# Reading a Nanobody Interface: A Winged Helix-Turn-Helix Target

The surface this nanobody covers is mostly helical: a patch of alanine, valine and isoleucine side chains, accompanied by glutamines, lysines and nearby loops. It belongs to a winged helix-turn-helix domain-containing protein from Betaproteobacteria.

Target sequence: MNRDAQLAAIMKAIPGNESVAQRARLVTALQKLGPITTLEARRHLDVLMPAARIHELRHGQGMNILTHRLLRETEAGNLHSVGVYALHPGKWRGA

Starting nanobody: DVQLQASGGGSVQAGGSLRLSCVASQNISSFDPMGWYRQVPGSQRERVALIAFVLKIYAGSVEGRFTISRDNAKNSIYLQMNNLKPEDSAVYYCRALVDRIYWGQGTQVTVSS

Backbone model:
Amino acid sequence: MNRDAQLAAIMKAIPGNESVAQRARLVTALQKLGPITTLEARRHLDVLMPAARIHELRHGQGMNILTHRLLRETEAGNLHSVGVYALHPGKWRGA
Amino acid sequence: DVQLQASGGGSVQAGGSLRLSCVASQNISSFDPMGWYRQVPGSQRERVALIAFVLKIYAGSVEGRFTISRDNAKNSIYLQMNNLKPEDSAVYYCRALVDRIYWGQGTQVTVSS
């Protein structure tokens, strides 16, 4: 099963524009698929402001979600930084 | 394949309560969203309640009256339905997202005025 199909299944299963629906899609993806890029969150999970939803998961649910940066080469040959969210064990310690 | 068994439906007068249960045939992790949907003849199924990890989503028409809960040890979810109204009458279906979407058979809820 490819990753795009798994993301689409989550979107189909948990539709809606409410912040709680967006958070439910994000938490499901993080737990089932591992790290999720900010682009995947916007494009495939219909989460327009991923940082806001991640803030809510961290502070409302205590989820230890870390933000990482990865370098990716574009088709034009340039390096661009891509944000990635990853769920880790334990509780969120930042305030 | 996952099989879902829904139960707890029945007939009740308006203002009454019912508790629906859904048991999965194999262990369902807390990572697997589960929910309750309902359908009246001639309409599409509508989401009533969904639980994803500890996050709960309710249809506006049932918020404050219905509560979804999950007992991972019993491989089950529940729907506590309080202050039932005639418009809550429907066939209620359990659903899970595991590798794909699985549906249980429905259980009829009939609320008389």
């Amino acid at each position: 099963m490819n990753r795009d199909a798994q993301l689409a299944a989550i979107m189909k299963a948990i539709p809606g524009n409410e912040s709680v629906a967006q958070r439910a899609r994000l938490v499901t993806a993080l737990q089932k698929l591992g790290p999720i890029t900010t682009l995947e969150a916007r494009r495939h999970l219909d989460v327009l402001m991923p940082a806001a939803r991640i803030h809510e998961l961290r502070h409302g649910q205590g989820m230890n979600i870390l933000t990482h940066r990865l370098l990716r080469e574009t088709e034009a040959g340039n390096l661009h930084s891509v944000g990635v969210y990853a769920l880790h064990p334990g509780k969120w310690r930042g305030a | 394949d996952v099989q879902l068994q829904a139960s707890g439906g029945g007939s009740v007068q308006a203002g009454g309560s019912l508790r629906l249960s859904c048991v999965a045939s194999q262990n369902i992790s807390s990572f697997d969203p589960m929910g309750w949907y309902r359908q009246v003849p001639g309409s599409q199924r509508e989401r009533v309640a969904l639980i994803a990890f500890v996050l709960k989503i309710y249809a506006g028409s049932v918020e404050g009256r219905f509560t979804i809960s999950r007992d991972n040890a019993k491989n089950s979810i529940y729907l506590q339905m309080n202050n039932l109204k005639p418009e809550d009458s429907a066939v209620y279906y359990c659903r899970a997202l595991v590798d794909r979407i699985y549906w249980g058979q429905g259980t009829q809820v009939t609320v008389s005025s």

All structures and binding effects here are computed, not measured. Residues are numbered sequentially along each chain, without an antibody numbering scheme.

At the outset, the binder's CDR2 lies across target residues including Ile14, Val20, Ala24 and Val27. CDR1 reaches target Gln31 and Lys32, while CDR3 gathers around target Ala13. Each mutant carries one binder edit and is compared with the parent sequence, the best design up to that point.

## 1. Leu50Lys

Should Leu50Lys be avoided? Yes, predicted binding drops sharply. Leu50 in CDR2 rests against target Ile14, and with lysine there the binder finds no reliable placement. A charge probably sits poorly against this nonpolar side chain.

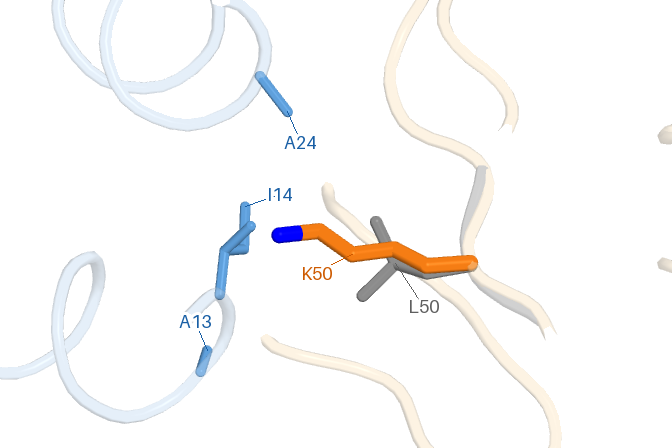
Leu50Lys overlaid on the parent pose, with the old side chain gray, the new one orange, and target Ala13, Ile14 and Ala24 blue. Each close-up shows one of several predicted models, with close polar atoms joined by dashes; the text follows the consensus of the predictions, so the two can differ.

## 2. Ile57Tyr

Hypothetically, would Ile57Tyr make binding worse or better? Much worse, the prediction says. Ile57 in CDR2 covers target Val20 and Ala21, whereas the mutant has no dependable binding orientation. The ring may be too bulky for this spot.

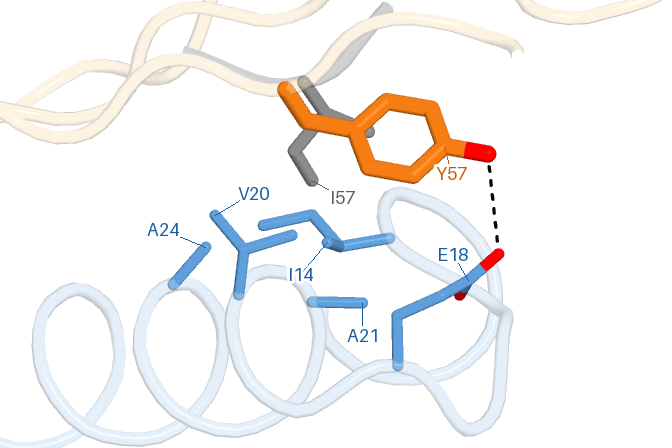
Ile57Tyr with target Ile14, Glu18, Val20, Ala21 and Ala24.

## 3. Pro33Ser

Is the Pro33Ser mutant predicted to bind more strongly? No, it appears to bind far more weakly. Pro33 in CDR1 touches target Ile14 and Thr28, and serine leaves the complex poorly defined. The edit plausibly costs both nonpolar surface and loop rigidity.

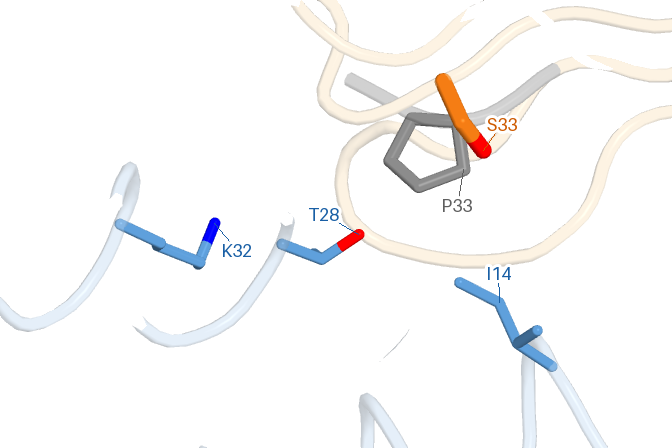
Pro33Ser with target Ile14, Thr28 and Lys32.

## 4. Ile57Met

Which binds more tightly, the Ile57Met mutant or the parent sequence? Neither; their computed binding looks equivalent. Methionine, also nonpolar, keeps the contacts with target Val20 and Ala21, although binder Arg47 loses its hydrogen bond to the backbone of target Pro15. Isoleucine stays.

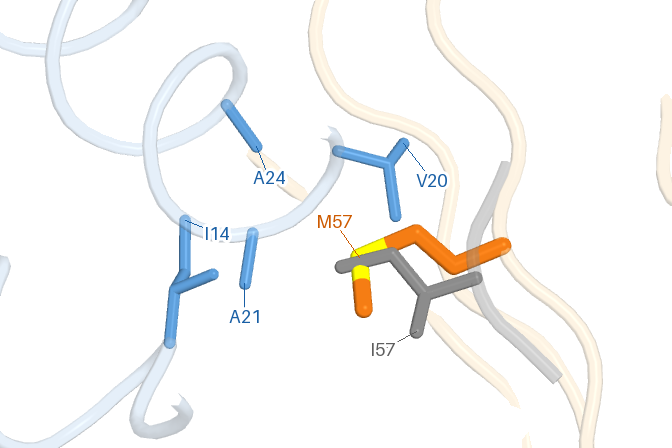
Ile57Met with target Ile14, Val20, Ala21 and Ala24.

## 5. Leu97Ile

If Leu97Ile is introduced, does binding go down? Yes, it is predicted to fall steeply. Leu97 in CDR3 lies against target Ile10 and Ala13, but its isomer yields no trustworthy complex. Shape seems to matter here, since isoleucine branches closer to the backbone.

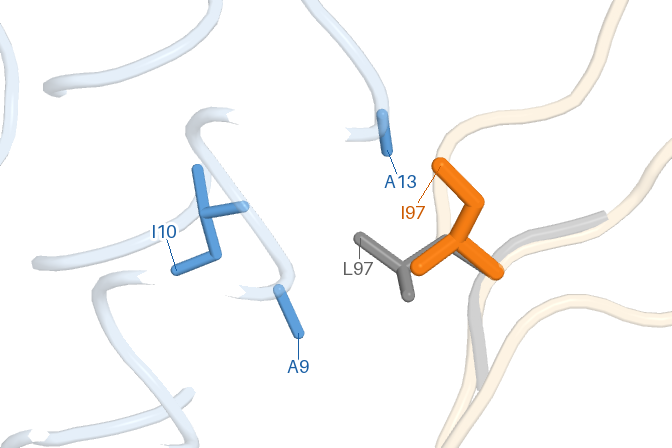
Leu97Ile overlaid on the parent pose, with target Ala9, Ile10 and Ala13.

## 6. Leu50Trp

Is Leu50Trp an upgrade over the parent sequence? No, it is a large predicted downgrade. Leucine fits against target Ile14, while the tryptophan mutant cannot be placed with confidence. The site probably lacks room for a double ring, hydrophobic though it is.

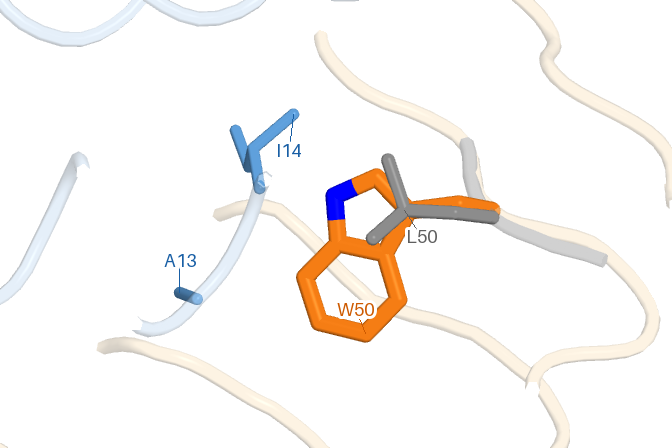
Leu50Trp with target Ala13 and Ile14.

## 7. Phe31His

Should Phe31His be avoided? No, it boosts predicted binding. Both rings at this CDR1 position lean on target Gln31, so the contacts alone do not explain the gain. A more polar ring may better suit the glutamine's amide. His31 joins the parent sequence.

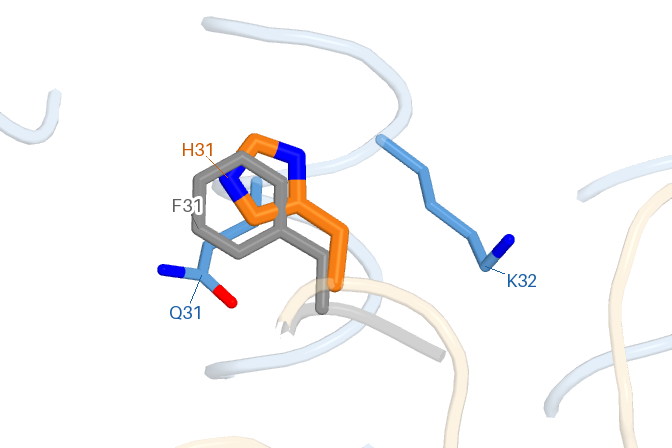
Phe31His with target Gln31 and Lys32.

## 8. Val54Tyr

Would Val54Tyr make this a worse binder or a better one? Worse, as modelled. Val54 in CDR2 sits against target Gln61, which tyrosine only grazes. The larger side chain apparently cannot settle as closely, and valine is retained.

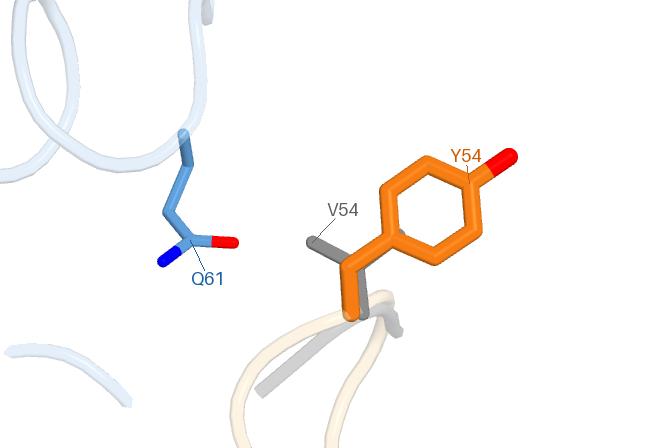
Val54Tyr with target Gln61.

## 9. Phe53Trp

Is the Phe53Trp mutant predicted to bind more strongly? Yes, it appears to. Phe53 in CDR2 contacts target Val27, Gln31 and Met63. Tryptophan keeps these and reaches target Gln61, which binder Val54 releases. The broader ring likely covers this partly nonpolar patch more fully, and Trp53 is carried forward with His31.

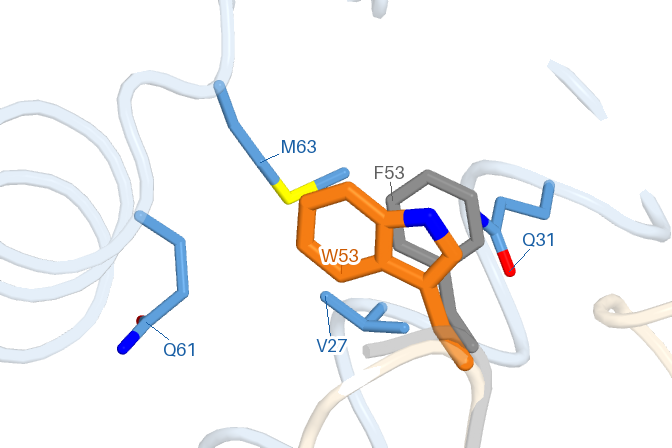
Phe53Trp with target Val27, Gln31, Gln61 and Met63.

## 10. Ile101Leu

Compare the Ile101Leu mutant with the parent sequence: which binds more tightly? Neither; the predictions are about level. Ile101 in CDR3 meets target Lys12 and Ala13, whereas leucine meets only Ala13. This suggests that the Lys12 contact adds little. The edit is not kept.

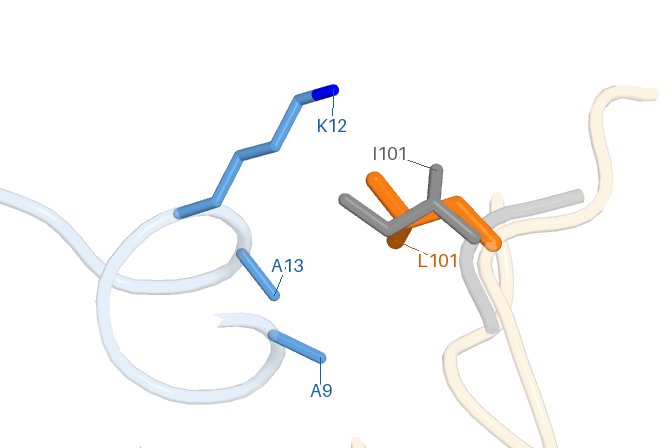
Ile101Leu with target Ala9, Lys12 and Ala13.

## 11. His31Ile

Does binding go down with His31Ile? Yes, modelled binding drops a long way. Histidine rests on target Gln31, but isoleucine holds no lasting contact, perhaps because a branched hydrocarbon suits this polar site poorly.

Elsewhere, binder Ala52, Ile57 and Ile101 let go of target Ala24, Ala21 and Lys12, respectively. Binder Val54 regains target Gln61 and binder Leu97 forms a backbone hydrogen bond to target Lys32, apparently without making up the loss.

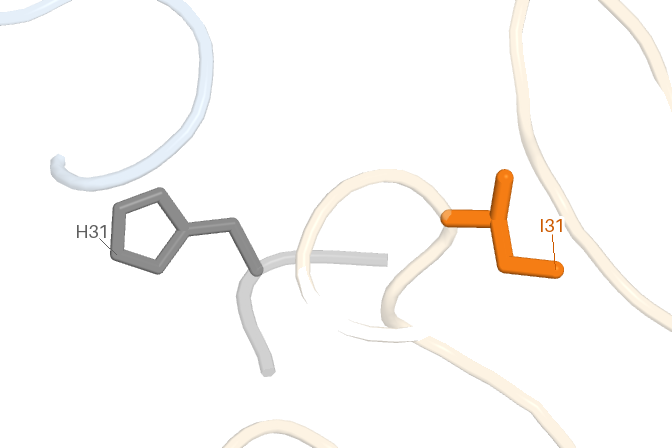
His31Ile, with the parent binder overlaid on the mutant's pose and no target residue near enough to draw.

## 12. Ala52Phe

Is Ala52Phe an upgrade for binding? No, it is a major computed downgrade. Ala52 in CDR2 meets target Ala24, and phenylalanine leaves no convincing bound arrangement. Contact between alanines implies a close approach, probably too close to admit a ring.

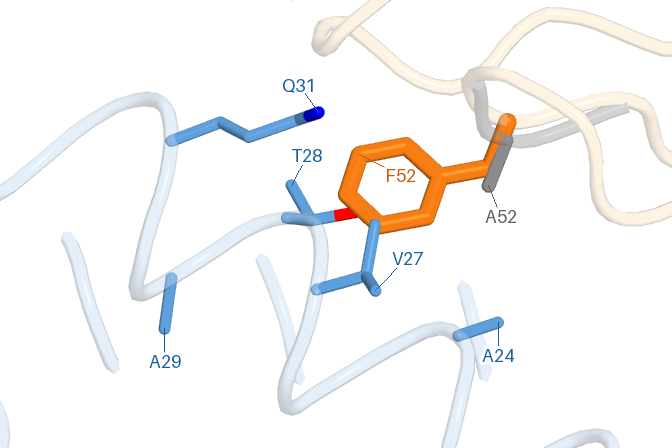
Ala52Phe overlaid on the parent pose, with target Ala24, Val27, Thr28, Ala29 and Gln31.

## 13. Trp53Val

Should Trp53Val be avoided? Yes, expected binding falls greatly. Valine still touches target Val27 and Gln31 but loses Gln61 and Met63, supporting the idea that this position needs a broad side chain.

Binder Ile57 and Ile101 also lose target Ala21 and Lys12, respectively. New contacts do not appear to compensate: binder His31 hydrogen-bonds to target Gln31, and binder Val54 and Leu55 meet target Gln61 and Leu57, in that order.

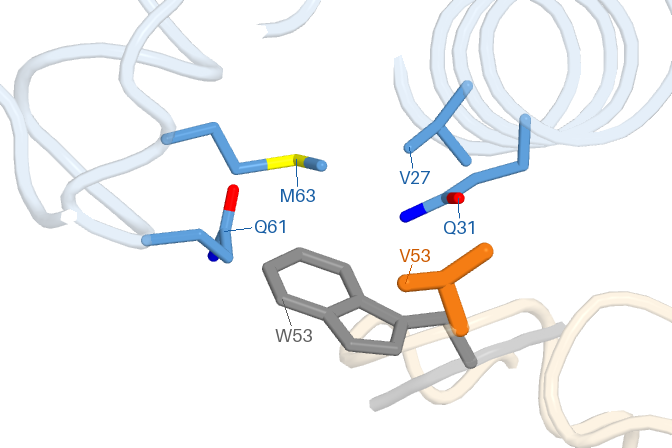
Trp53Val with target Val27, Gln31, Gln61 and Met63.

## 14. His31Asn

Hypothetically, would His31Asn make binding worse or better? Neither, by prediction. Asparagine keeps the contact with target Gln31 and adds a hydrogen bond to it, consistent with a preference for polarity here. Binder Leu50 loses target Ile14 and binder Leu55 loses target Val27, which may offset that bond. His31 remains.

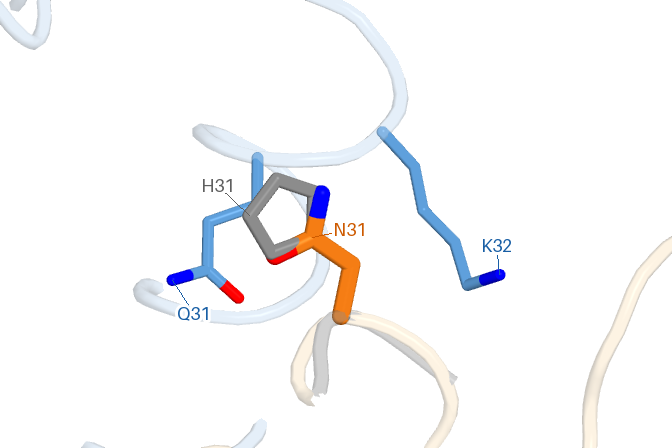
His31Asn with target Gln31 and Lys32.

## 15. Ala52Glu

Is the Ala52Glu mutant predicted to bind more strongly? No, it appears much weaker. Where alanine fits beside target Ala24, glutamate leaves the binder's position uncertain. Its extra length and its charge could both be costly in a tight, largely nonpolar space.

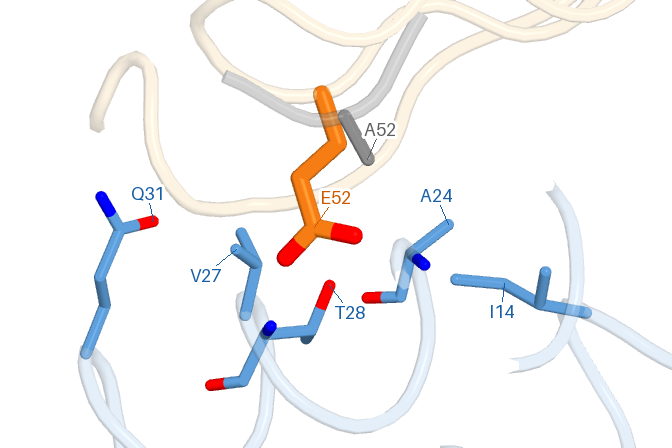
Ala52Glu overlaid on the parent pose, with target Ile14, Ala24, Val27, Thr28 and Gln31.

## 16. Ala52Asp

Which binds more tightly, the Ala52Asp mutant or the parent sequence? The parent sequence, by a wide predicted margin. Replacing the methyl group that faces target Ala24 again gives no reliable complex. Aspartate, glutamate and phenylalanine are all larger than alanine, so crowding is the simplest shared explanation, with charge a possible added cost.

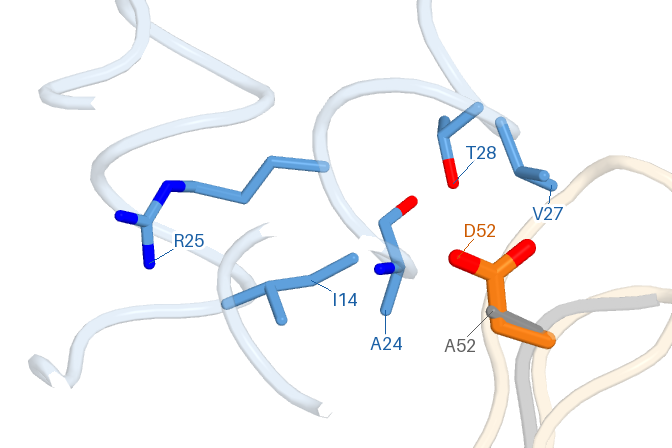
Ala52Asp overlaid on the parent pose, with target Ile14, Ala24, Arg25, Val27 and Thr28.

## 17. Ile57Tyr

If Ile57Tyr is introduced alongside His31 and Trp53, does binding go down? Yes, computed binding drops heavily. Tyrosine keeps target Val20 and both touches and hydrogen-bonds to target Glu18, but gives up target Ala21. The new polar contact seems a poor trade for isoleucine's close nonpolar fit.

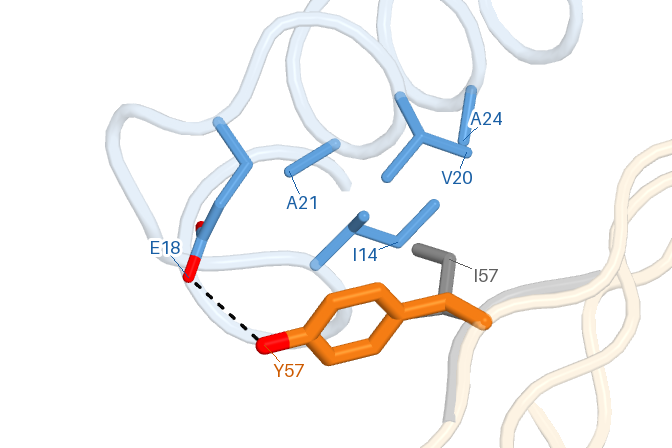
Ile57Tyr with target Ile14, Glu18, Val20, Ala21 and Ala24.

## 18. Leu50Ile

Is Leu50Ile an upgrade over the parent sequence? Yes, it is a predicted upgrade, and it is kept. Isoleucine preserves leucine's size and its contact with target Ile14. Arg47 in the binder's framework gains a salt bridge with target Glu18, while binder Ala52 and Leu55 lose target Ala24 and Val27, respectively. The altered branching may shift the binder enough to favor that charge pair.

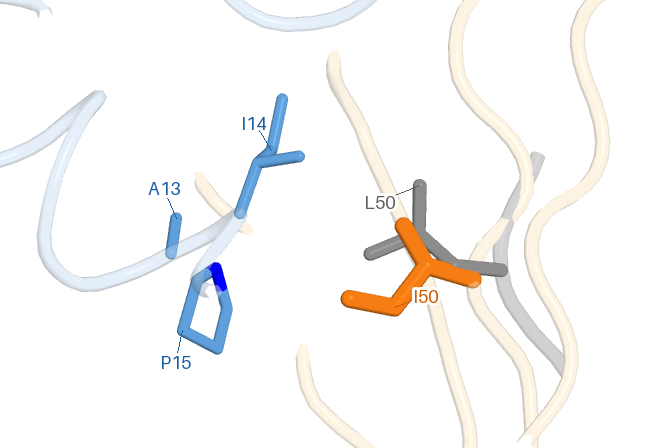
Leu50Ile with target Ala13, Ile14 and Pro15.

## What this target wants from a binder

The best design combines Phe31His, Leu50Ile and Phe53Trp. It is predicted to bind far better than the starting nanobody, with a confidently modelled interface.

Final nanobody: DVQLQASGGGSVQAGGSLRLSCVASQNISSHDPMGWYRQVPGSQRERVAIIAWVLKIYAGSVEGRFTISRDNAKNSIYLQMNNLKPEDSAVYYCRALVDRIYWGQGTQVTVSS

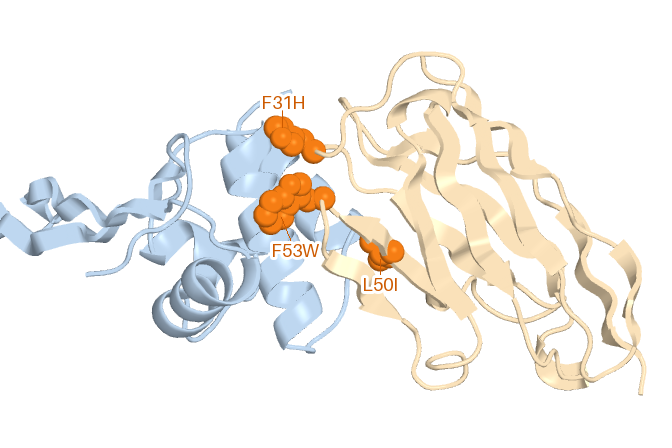
The final complex, with the target pale blue, the binder pale orange, and the side chains of binder His31, Ile50 and Trp53 as orange spheres.

The predictions favor a closely fitted nonpolar core. Binder Pro33 and Ile50 cover target Ile14, binder Ile57 covers target Val20 and Ala21, and binder Leu97 and Ile101 meet at target Ala13. Methionine at 57 and leucine at 101 do about as well. Position 53 fares best with a broad aromatic ring spanning target Val27, Gln61 and Met63, and position 31 with polar histidine or asparagine beside target Gln31.

Other contacts come from positions that are never edited, so their importance is untested. Binder Asp32 and Arg47 form salt bridges with target Lys32 and Glu18, binder Arg47, Arg95 and Val98 make hydrogen bonds involving backbone atoms, and binder Leu55 lies against target Arg23, Ala24 and Gln61.

In the binder, the predictions disfavor bulky or charged side chains at 50 and 52, tyrosine at 54 or 57, valine at 53, serine at 33 and isoleucine at 31. They also favor matching shape site by site: the same change from leucine to isoleucine helps at 50 and is very costly at 97.